Engineer: The target is an anti-sigma factor antagonist from Streptomyces.

Target sequence: MGAMMRHPTYDIRERTVNDNTVIELSGELDLMASTELVACLDAVCEAVPSRLVLDLRRVTFLDCSGLALLCRIRNRLAGGRGQLLLVLDDTRHRRLLRLTGLSDTFDIVTDVATALTRTSPPGRSDTSADGGI

Starting nanobody, numbered sequentially along the chain: QVQLQESGGGLVQPGGSLRLSCAASGRTFNTLAVSWFRQAPGKEREFVAVAFLVLGATFYADSVQGRFTVSRDDAKNTVYLQMNSLKPEDTAVYYCAILIQVSPGGYETYWGQGTQVTVSS

Structure prediction before any mutation:
Amino acid sequence: MGAMMRHPTYDIRERTVNDNTVIELSGELDLMASTELVACLDAVCEAVPSRLVLDLRRVTFLDCSGLALLCRIRNRLAGGRGQLLLVLDDTRHRRLLRLTGLSDTFDIVTDVATALTRTSPPGRSDTSADGGI
Amino acid sequence: QVQLQESGGGLVQPGGSLRLSCAASGRTFNTLAVSWFRQAPGKEREFVAVAFLVLGATFYADSVQGRFTVSRDDAKNTVYLQMNSLKPEDTAVYYCAILIQVSPGGYETYWGQGTQVTVSS
């Protein structure tokens, strides 16, 4: 009976697009992955200039540990520190959000391009000044 | 298999407080999350709060953040929703729900019957 070596079953990539931080997560977001990611994602939240886009399209497994991590990120961005958008199109993962009551709590889109152009009410003015084009 | 019973609802004036209880019985050892929802007459049920058993994380709808707090008493197998600074728009039937893992990636949700909260002057 020998020691079991743990290998990473997830990956994280960061990039910046027009003052948006885009984090791509891939693989399995189970308890171990979610625990290991806490410090990294806390630091990302502290550095967000306006918007954090969390791309979950390559996540192959998501459980309540992963949901708890998402809730932590949203809490750290609350109070005007930044906006959180999730990129998520997997029906299994969206179902888990629905079962916990969170699907309407997160701002969810199906692709990064939409996330980068999303107009959210960041303050007191959400008029027709969304510019867009 | 799993039964939930909410209690602690009632009539309260604006600015008042109530504590709701959700007592669970049956096979609850694989519980992953406990959520609170509410439904006002003629409206769709809406999320209020969730407590995850893992990582000790809690999360609240923006409309109740800072006024409501979820807590647990594991010895009584009971989850609480402390509601402070109540407003008329908090009037609803409040439901608890637990999410139980039944297989890898497989989940079942169990619901209580609800408890009425009425905030009225």
């Amino acid at each position: 009976m020998g020691a079991m070596m743990r290998h990473p079953t997830y990956d994280i990539r960061e990039r910046t697009v027009n003052d948006n931080t885009v984090i791509e997560l891939s693989g399995e977001l189970d308890l171990m992955a979610s625990t290991e990611l806490v410090a990294c994602l806390d630091a990302v939240c502290e550095a967000v200039p306006s918007r954090l886009v969390l791309d979950l399209r390559r996540v192959t497994f998501l459980d309540c540990s992963g949901l708890a991590l998402l809730c932590r990120i949203r809490n750290r961005l609350a109070g005007g520190r930044g906006q959180l958008l999730l990129v998520l199109d997997d029906t299994r993962h969206r179902r888990l959000l629905r079962l916990t009551g969170l699907s309407d709590t997160f701002d969810i889109v199906t692709d990064v391009a939409t996330a980068l152009t999303r107009t959210s009410p960041p303050g007191r003015s959400d008029t027709s000044a969304d510019g867009g084009i | 298999q799993v039964q939930l019973q909410e209690s602690g609802g009632g009539l309260v004036q604006p600015g008042g407080s109530l504590r709701l209880s959700c007592a669970a019985s049956g096979r609850t050892f694989n519980t992953l999350a406990v959520s609170w929802f509410r439904q006002a007459p003629g409206k769709e049920r809406e999320f209020v709060a969730v407590a995850f058993l893992v990582l000790g994380a809690t999360f609240y709808a923006d409309s109740v953040q800072g006024r409501f707090t979820v807590s647990r008493d594991d010895a009584k197998n009971t989850v609480y929703l402390q509601m402070n600074s109540l407003k008329p728009e908090d009037t609803a039937v409040y439901y608890c729900a637990i999410l139980i893992q039944v297989s890898p990636g497989g989940y079942e949700t169990y619901w209580g019957q609800g408890t009425q909260v009425t905030v009225s002057s």

Analyst: All structures and binding outcomes here are computed, not measured.

Engineer: If the binder carries Leu55Phe and Leu99Phe, does binding get stronger?

Analyst: No, it is predicted to weaken. In CDR2, Phe55 reaches beyond target Ala68 to Ser34, Thr35, Val38 and Leu69, while CDR3 position 99 still meets the target's own Leu99. Elsewhere the binder loses Ser35's hydrogen bond, Asp62's salt bridge and Ala57's contact, so the added bulk may shift its seating.

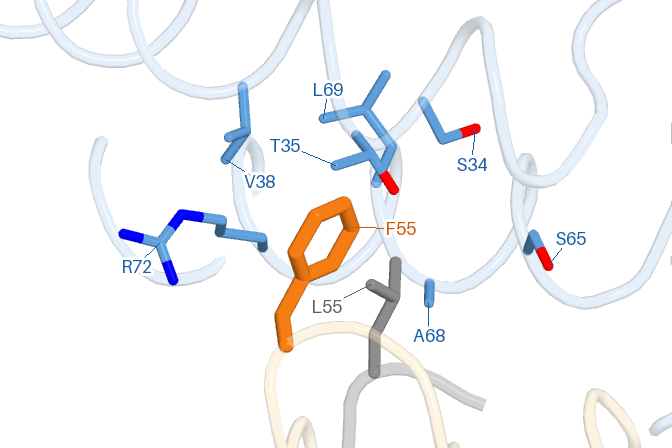
Leu55Phe beside target Thr35, Val38 and Ala68, with the old side chain gray, the new one orange and target residues blue. Here and below, any dashes link polar atoms that lie close in one sampled model; the description keeps to bonds found in a majority of the models.

Engineer: Do Val54Leu and Phe59Leu compromise recognition of the target?

Analyst: No, predicted recognition is about the same, so the starting design stays. Both CDR2 positions lose partners: 54 keeps target Leu31 but leaves Ser65, and 59 leaves target Asn75 and Leu102. Binder Ser35 also loses its hydrogen bond.

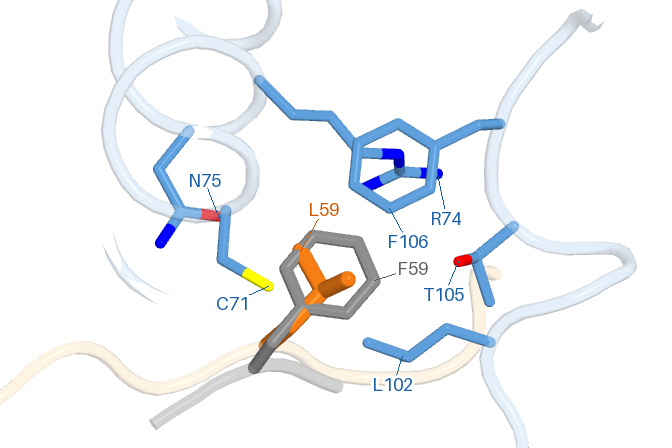
Phe59Leu beside target Cys71, Arg74, Asn75 and Leu102.

Engineer: True or false: Phe59Leu alone strengthens binding.

Analyst: True, modelled binding improves, making this the best design so far. Leucine keeps target Cys71 and Arg74 but gives up Asn75, Leu102 and Thr105, while binder framework Phe47 picks up Thr105. These contacts don't readily explain the gain.

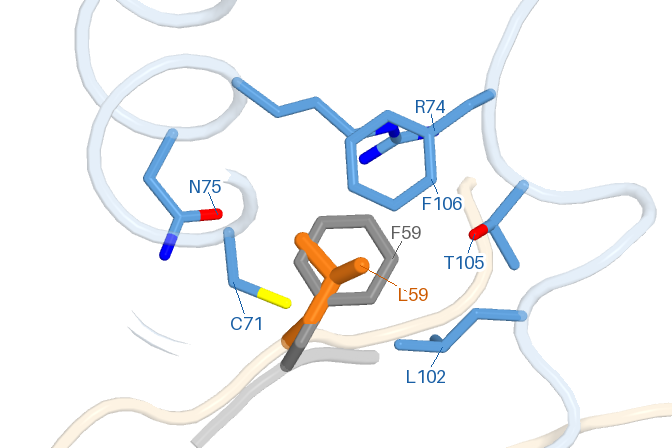
Phe59Leu among target Cys71, Arg74 and Thr105.

Engineer: How would adding Leu32Phe and Leu55Ser change the interaction?

Analyst: It is expected to weaken greatly. CDR1 position 32 still rests on target Cys64. Ser55 loses target Thr35 and only grazes Ala68, and binder Val54 leaves target Ser65. Lost packing at 55 or crowding at 32 could be responsible.

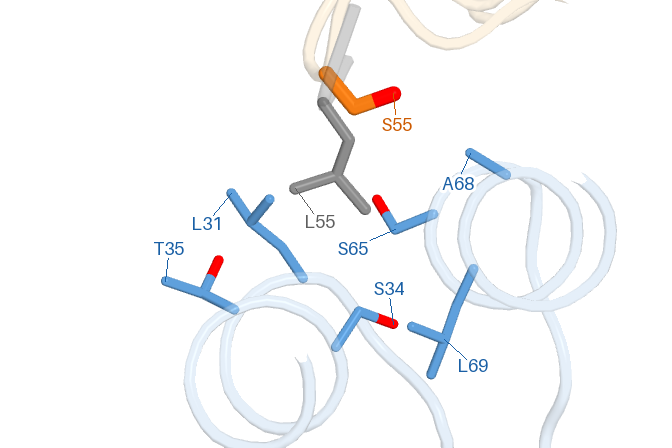
Leu55Ser near target Thr35, Ser65 and Ala68.

Engineer: If the binder carries Phe52Asp, does it bind more tightly?

Analyst: No, predicted binding is far weaker. This CDR2 ring lies against target Cys64, Leu67, Ala68, Cys71 and Leu102, whereas the aspartate variant cannot be placed reliably. A short, charged side chain probably suits that hydrophobic patch poorly.

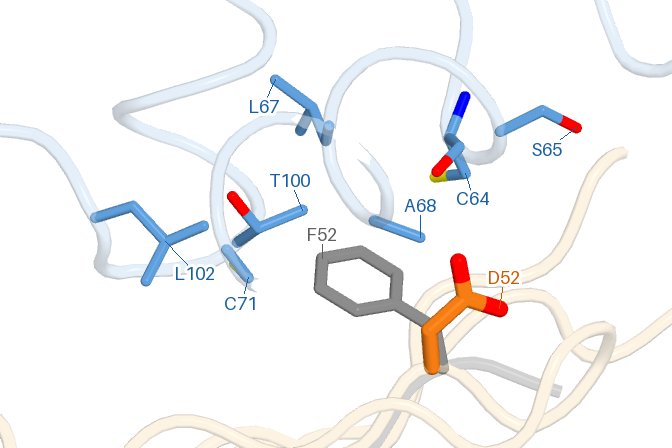
Phe52Asp laid onto the earlier design's pose, with target Cys64, Leu67, Ala68 and Cys71.

Engineer: Does Ala57Tyr compromise recognition?

Analyst: Yes, computed recognition suffers. This CDR2 position trades target Ala68 for Cys71 and Arg72. Binder Val50 gains a contact, but binder Phe47, Val54 and Leu55 each lose a partner, suggesting that the large ring disturbs nearby packing.

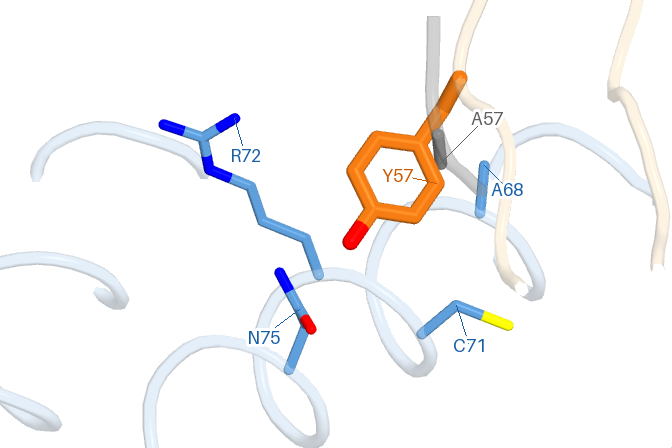
Ala57Tyr beside target Ala68, Cys71 and Arg72.

Engineer: True or false: Val54Met strengthens binding.

Analyst: False; predicted binding is essentially unchanged, so valine stays. Methionine keeps target Leu31 and loses Ser65, like leucine earlier. The position seems to tolerate several hydrophobic shapes.

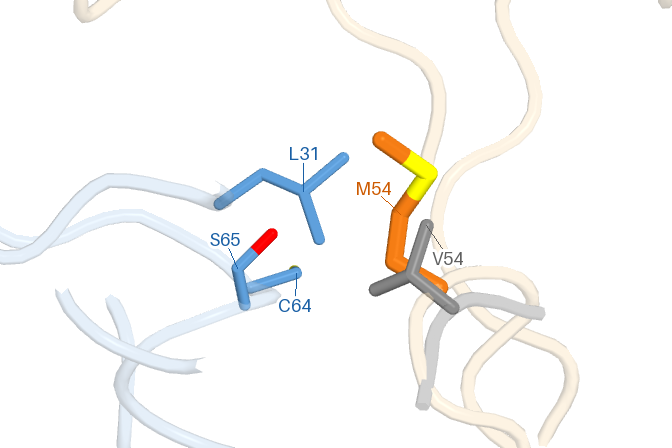
Val54Met near target Leu31, Cys64 and Ser65.

Engineer: How would Phe52Ala change the interaction?

Analyst: It would weaken it severely, by prediction. Alanine removes the ring covering the target helix from Cys64 to Cys71, and no dependable binding arrangement emerges. Since alanine adds no charge, the missing hydrophobic surface probably matters in the aspartate trial too.

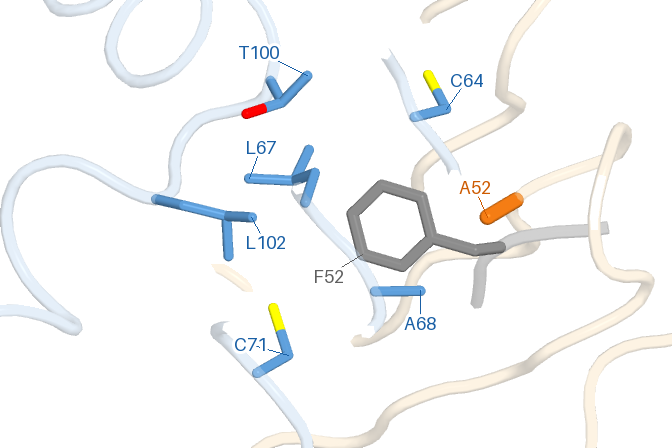
Phe52Ala with target Cys64, Leu67, Ala68 and Cys71.

Engineer: With Leu55Glu, does binding get stronger?

Analyst: Yes, it is predicted to, and this becomes the best design so far. Leucine touches target Thr35 and Ala68; glutamate keeps Ala68 and hydrogen-bonds to both the backbone and side chain of target Ser65. Near the start of a helix, backbone NH groups are often free to bond with a carboxylate, which may explain the gain. Meanwhile binder Leu59 gains target Thr105, and binder Val54 leaves Ser65.

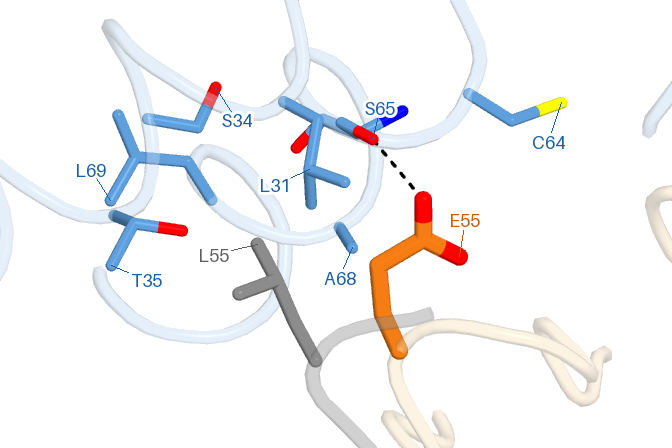
Leu55Glu beside target Thr35, Ser65 and Ala68.

Engineer: Do Glu55Gln and Leu59Phe compromise recognition?

Analyst: No, modelled recognition is largely unaffected, and the pair is not kept. Gln55 still hydrogen-bonds to target Ser65 and touches Cys64, but lacks the backbone bond. Phe59 regains target Asn75 and Leu102, while binder Ala57's contact and Thr58's backbone hydrogen bond disappear. Gains and losses may cancel.

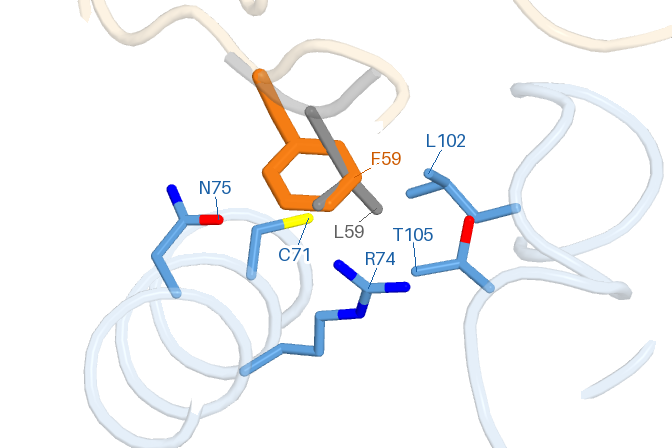
Leu59Phe with target Cys71, Asn75 and Leu102.

Engineer: True or false: Leu99Ala strengthens binding.

Analyst: False; predicted binding gets much weaker. The binder's leucine sits against target Leu99, whereas alanine merely brushes target Thr100. That leucine pairing appears important, and a methyl group is probably too short to maintain it.

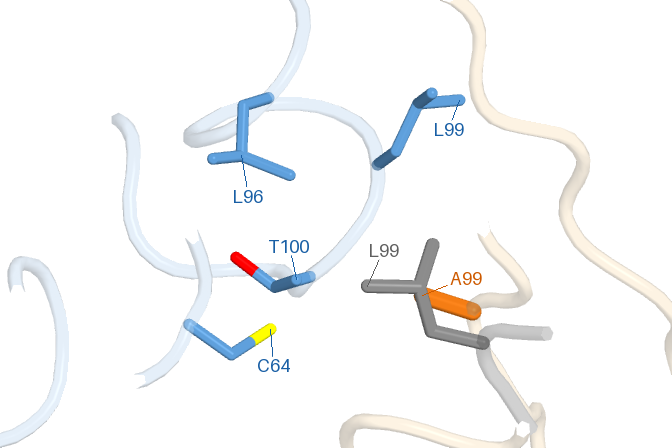
Binder Leu99Ala near target Leu96, Leu99 and Thr100.

Engineer: How would Leu59Phe with Pro104Arg change the interaction?

Analyst: It is expected to strengthen, and both substitutions enter the best design so far. In CDR3, Pro104 has no steady partner, but arginine forms a salt bridge with target Glu28 and lies against Phe61. Phe59 recovers target Asn75 and Leu102. Binder Glu55 gains target Cys64 and binder Thr109 gains target Leu99, while the binder's Ala57 and Thr58 contacts go. The salt bridge is a plausible contributor, but no trial isolates the arginine.

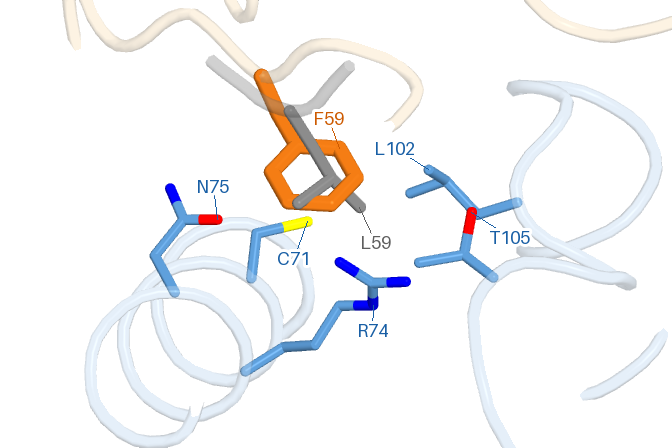
Leu59Phe among target Arg74, Asn75, Leu102 and Thr105.

Engineer: If the binder carries Glu55Val and Tyr107Glu, does binding get stronger?

Analyst: No, computed binding stays about the same, so neither is carried forward. Val55 touches target Ser65 without the hydrogen bonds. In CDR3, Glu107 keeps target Leu96 and loses Leu99, but adds a salt bridge and a backbone hydrogen bond to target Arg95. Binder Val54 gains a contact and Thr109 loses its own. The new polar bonds may offset those lost.

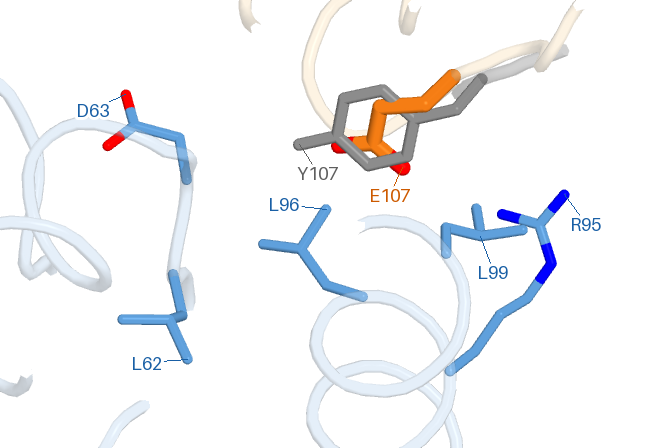
Tyr107Glu beside target Arg95, Leu96 and Leu99.

Engineer: Do Phe52Tyr and Thr109Tyr compromise recognition?

Analyst: Yes, predicted recognition falls sharply. Beforehand, Phe52 covers the target helix and CDR3 Thr109 touches target Leu99; afterwards, neither tyrosine has a trustworthy placement. A hydroxyl on the hydrophobic patch could be costly, consistent with position 52's sensitivity, but either substitution may be responsible.

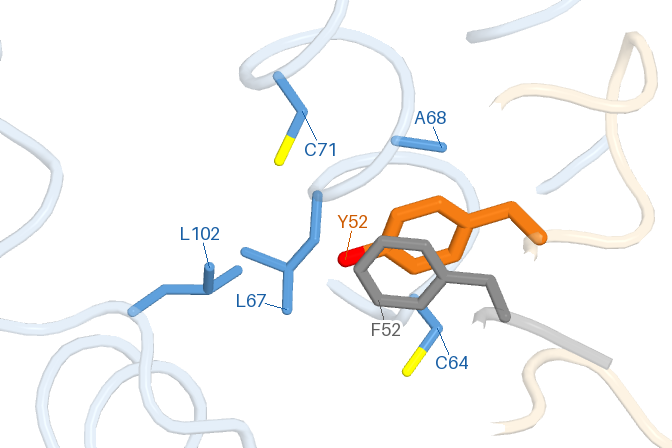
Phe52Tyr with target Cys64, Leu67, Ala68 and Cys71.

Engineer: True or false: Ala33Tyr strengthens binding.

Analyst: False; modelled binding is far weaker. The CDR1 alanine only skims target Cys64, while tyrosine presses against Cys64 and Thr100. The added contact doesn't explain the loss, though the space may be too tight for a ring.

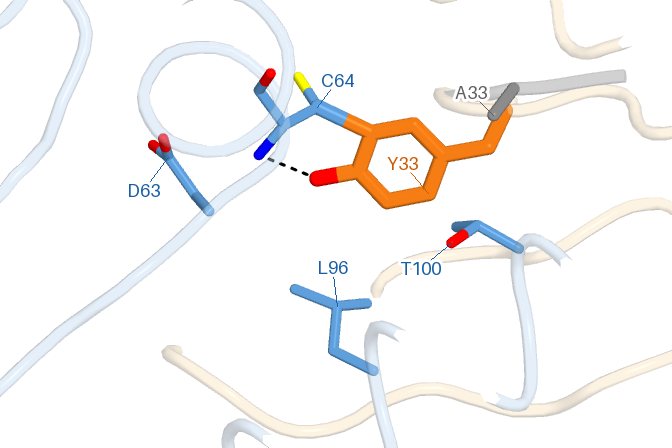
Ala33Tyr near target Cys64 and Thr100.

Engineer: Which design is best overall?

Analyst: The one carrying Leu55Glu and Pro104Arg, with position 59 back to its original phenylalanine. It is predicted to bind far better than the start, with a confidently modelled interface.

Final sequence: QVQLQESGGGLVQPGGSLRLSCAASGRTFNTLAVSWFRQAPGKEREFVAVAFLVEGATFYADSVQGRFTVSRDDAKNTVYLQMNSLKPEDTAVYYCAILIQVSRGGYETYWGQGTQVTVSS

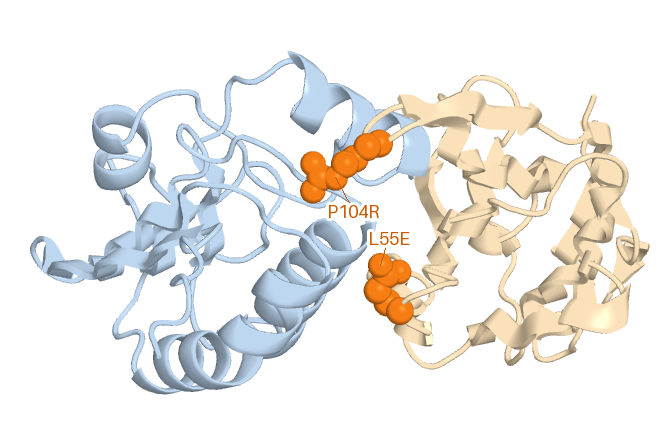
The whole final complex, with the target pale blue, the binder pale orange and side chains that differ from the start as orange spheres.

Engineer: What does this target want from a binder?

Analyst: The predictions favor a hydrophobic core, with binder Phe52 on target Cys64, Leu67, Ala68 and Cys71, and binder Leu99 against target Leu99. Binder position 59 accepts leucine or phenylalanine beside target Cys71 and Arg74, and 54 tolerates valine, methionine or, in combination, leucine.

Around that core, they favor matched polar groups: binder Glu55 accepting hydrogen bonds from target Ser65 and, in the presence of Phe59, binder Arg104 pairing with target Glu28. Binder Ser35, Phe37, Phe47 and Asp62 also make contacts, though no trial substitutes them.

They disfavor shrinking binder position 52 or 99, placing aspartate at 52, and replacing the alanines at 33 or 57 with tyrosine. The paired substitutions that put new aromatic side chains at 32, 52, 55, 99 or 109 also fare worse, although the blame there cannot be divided. Touching more of this target does not by itself improve predicted binding.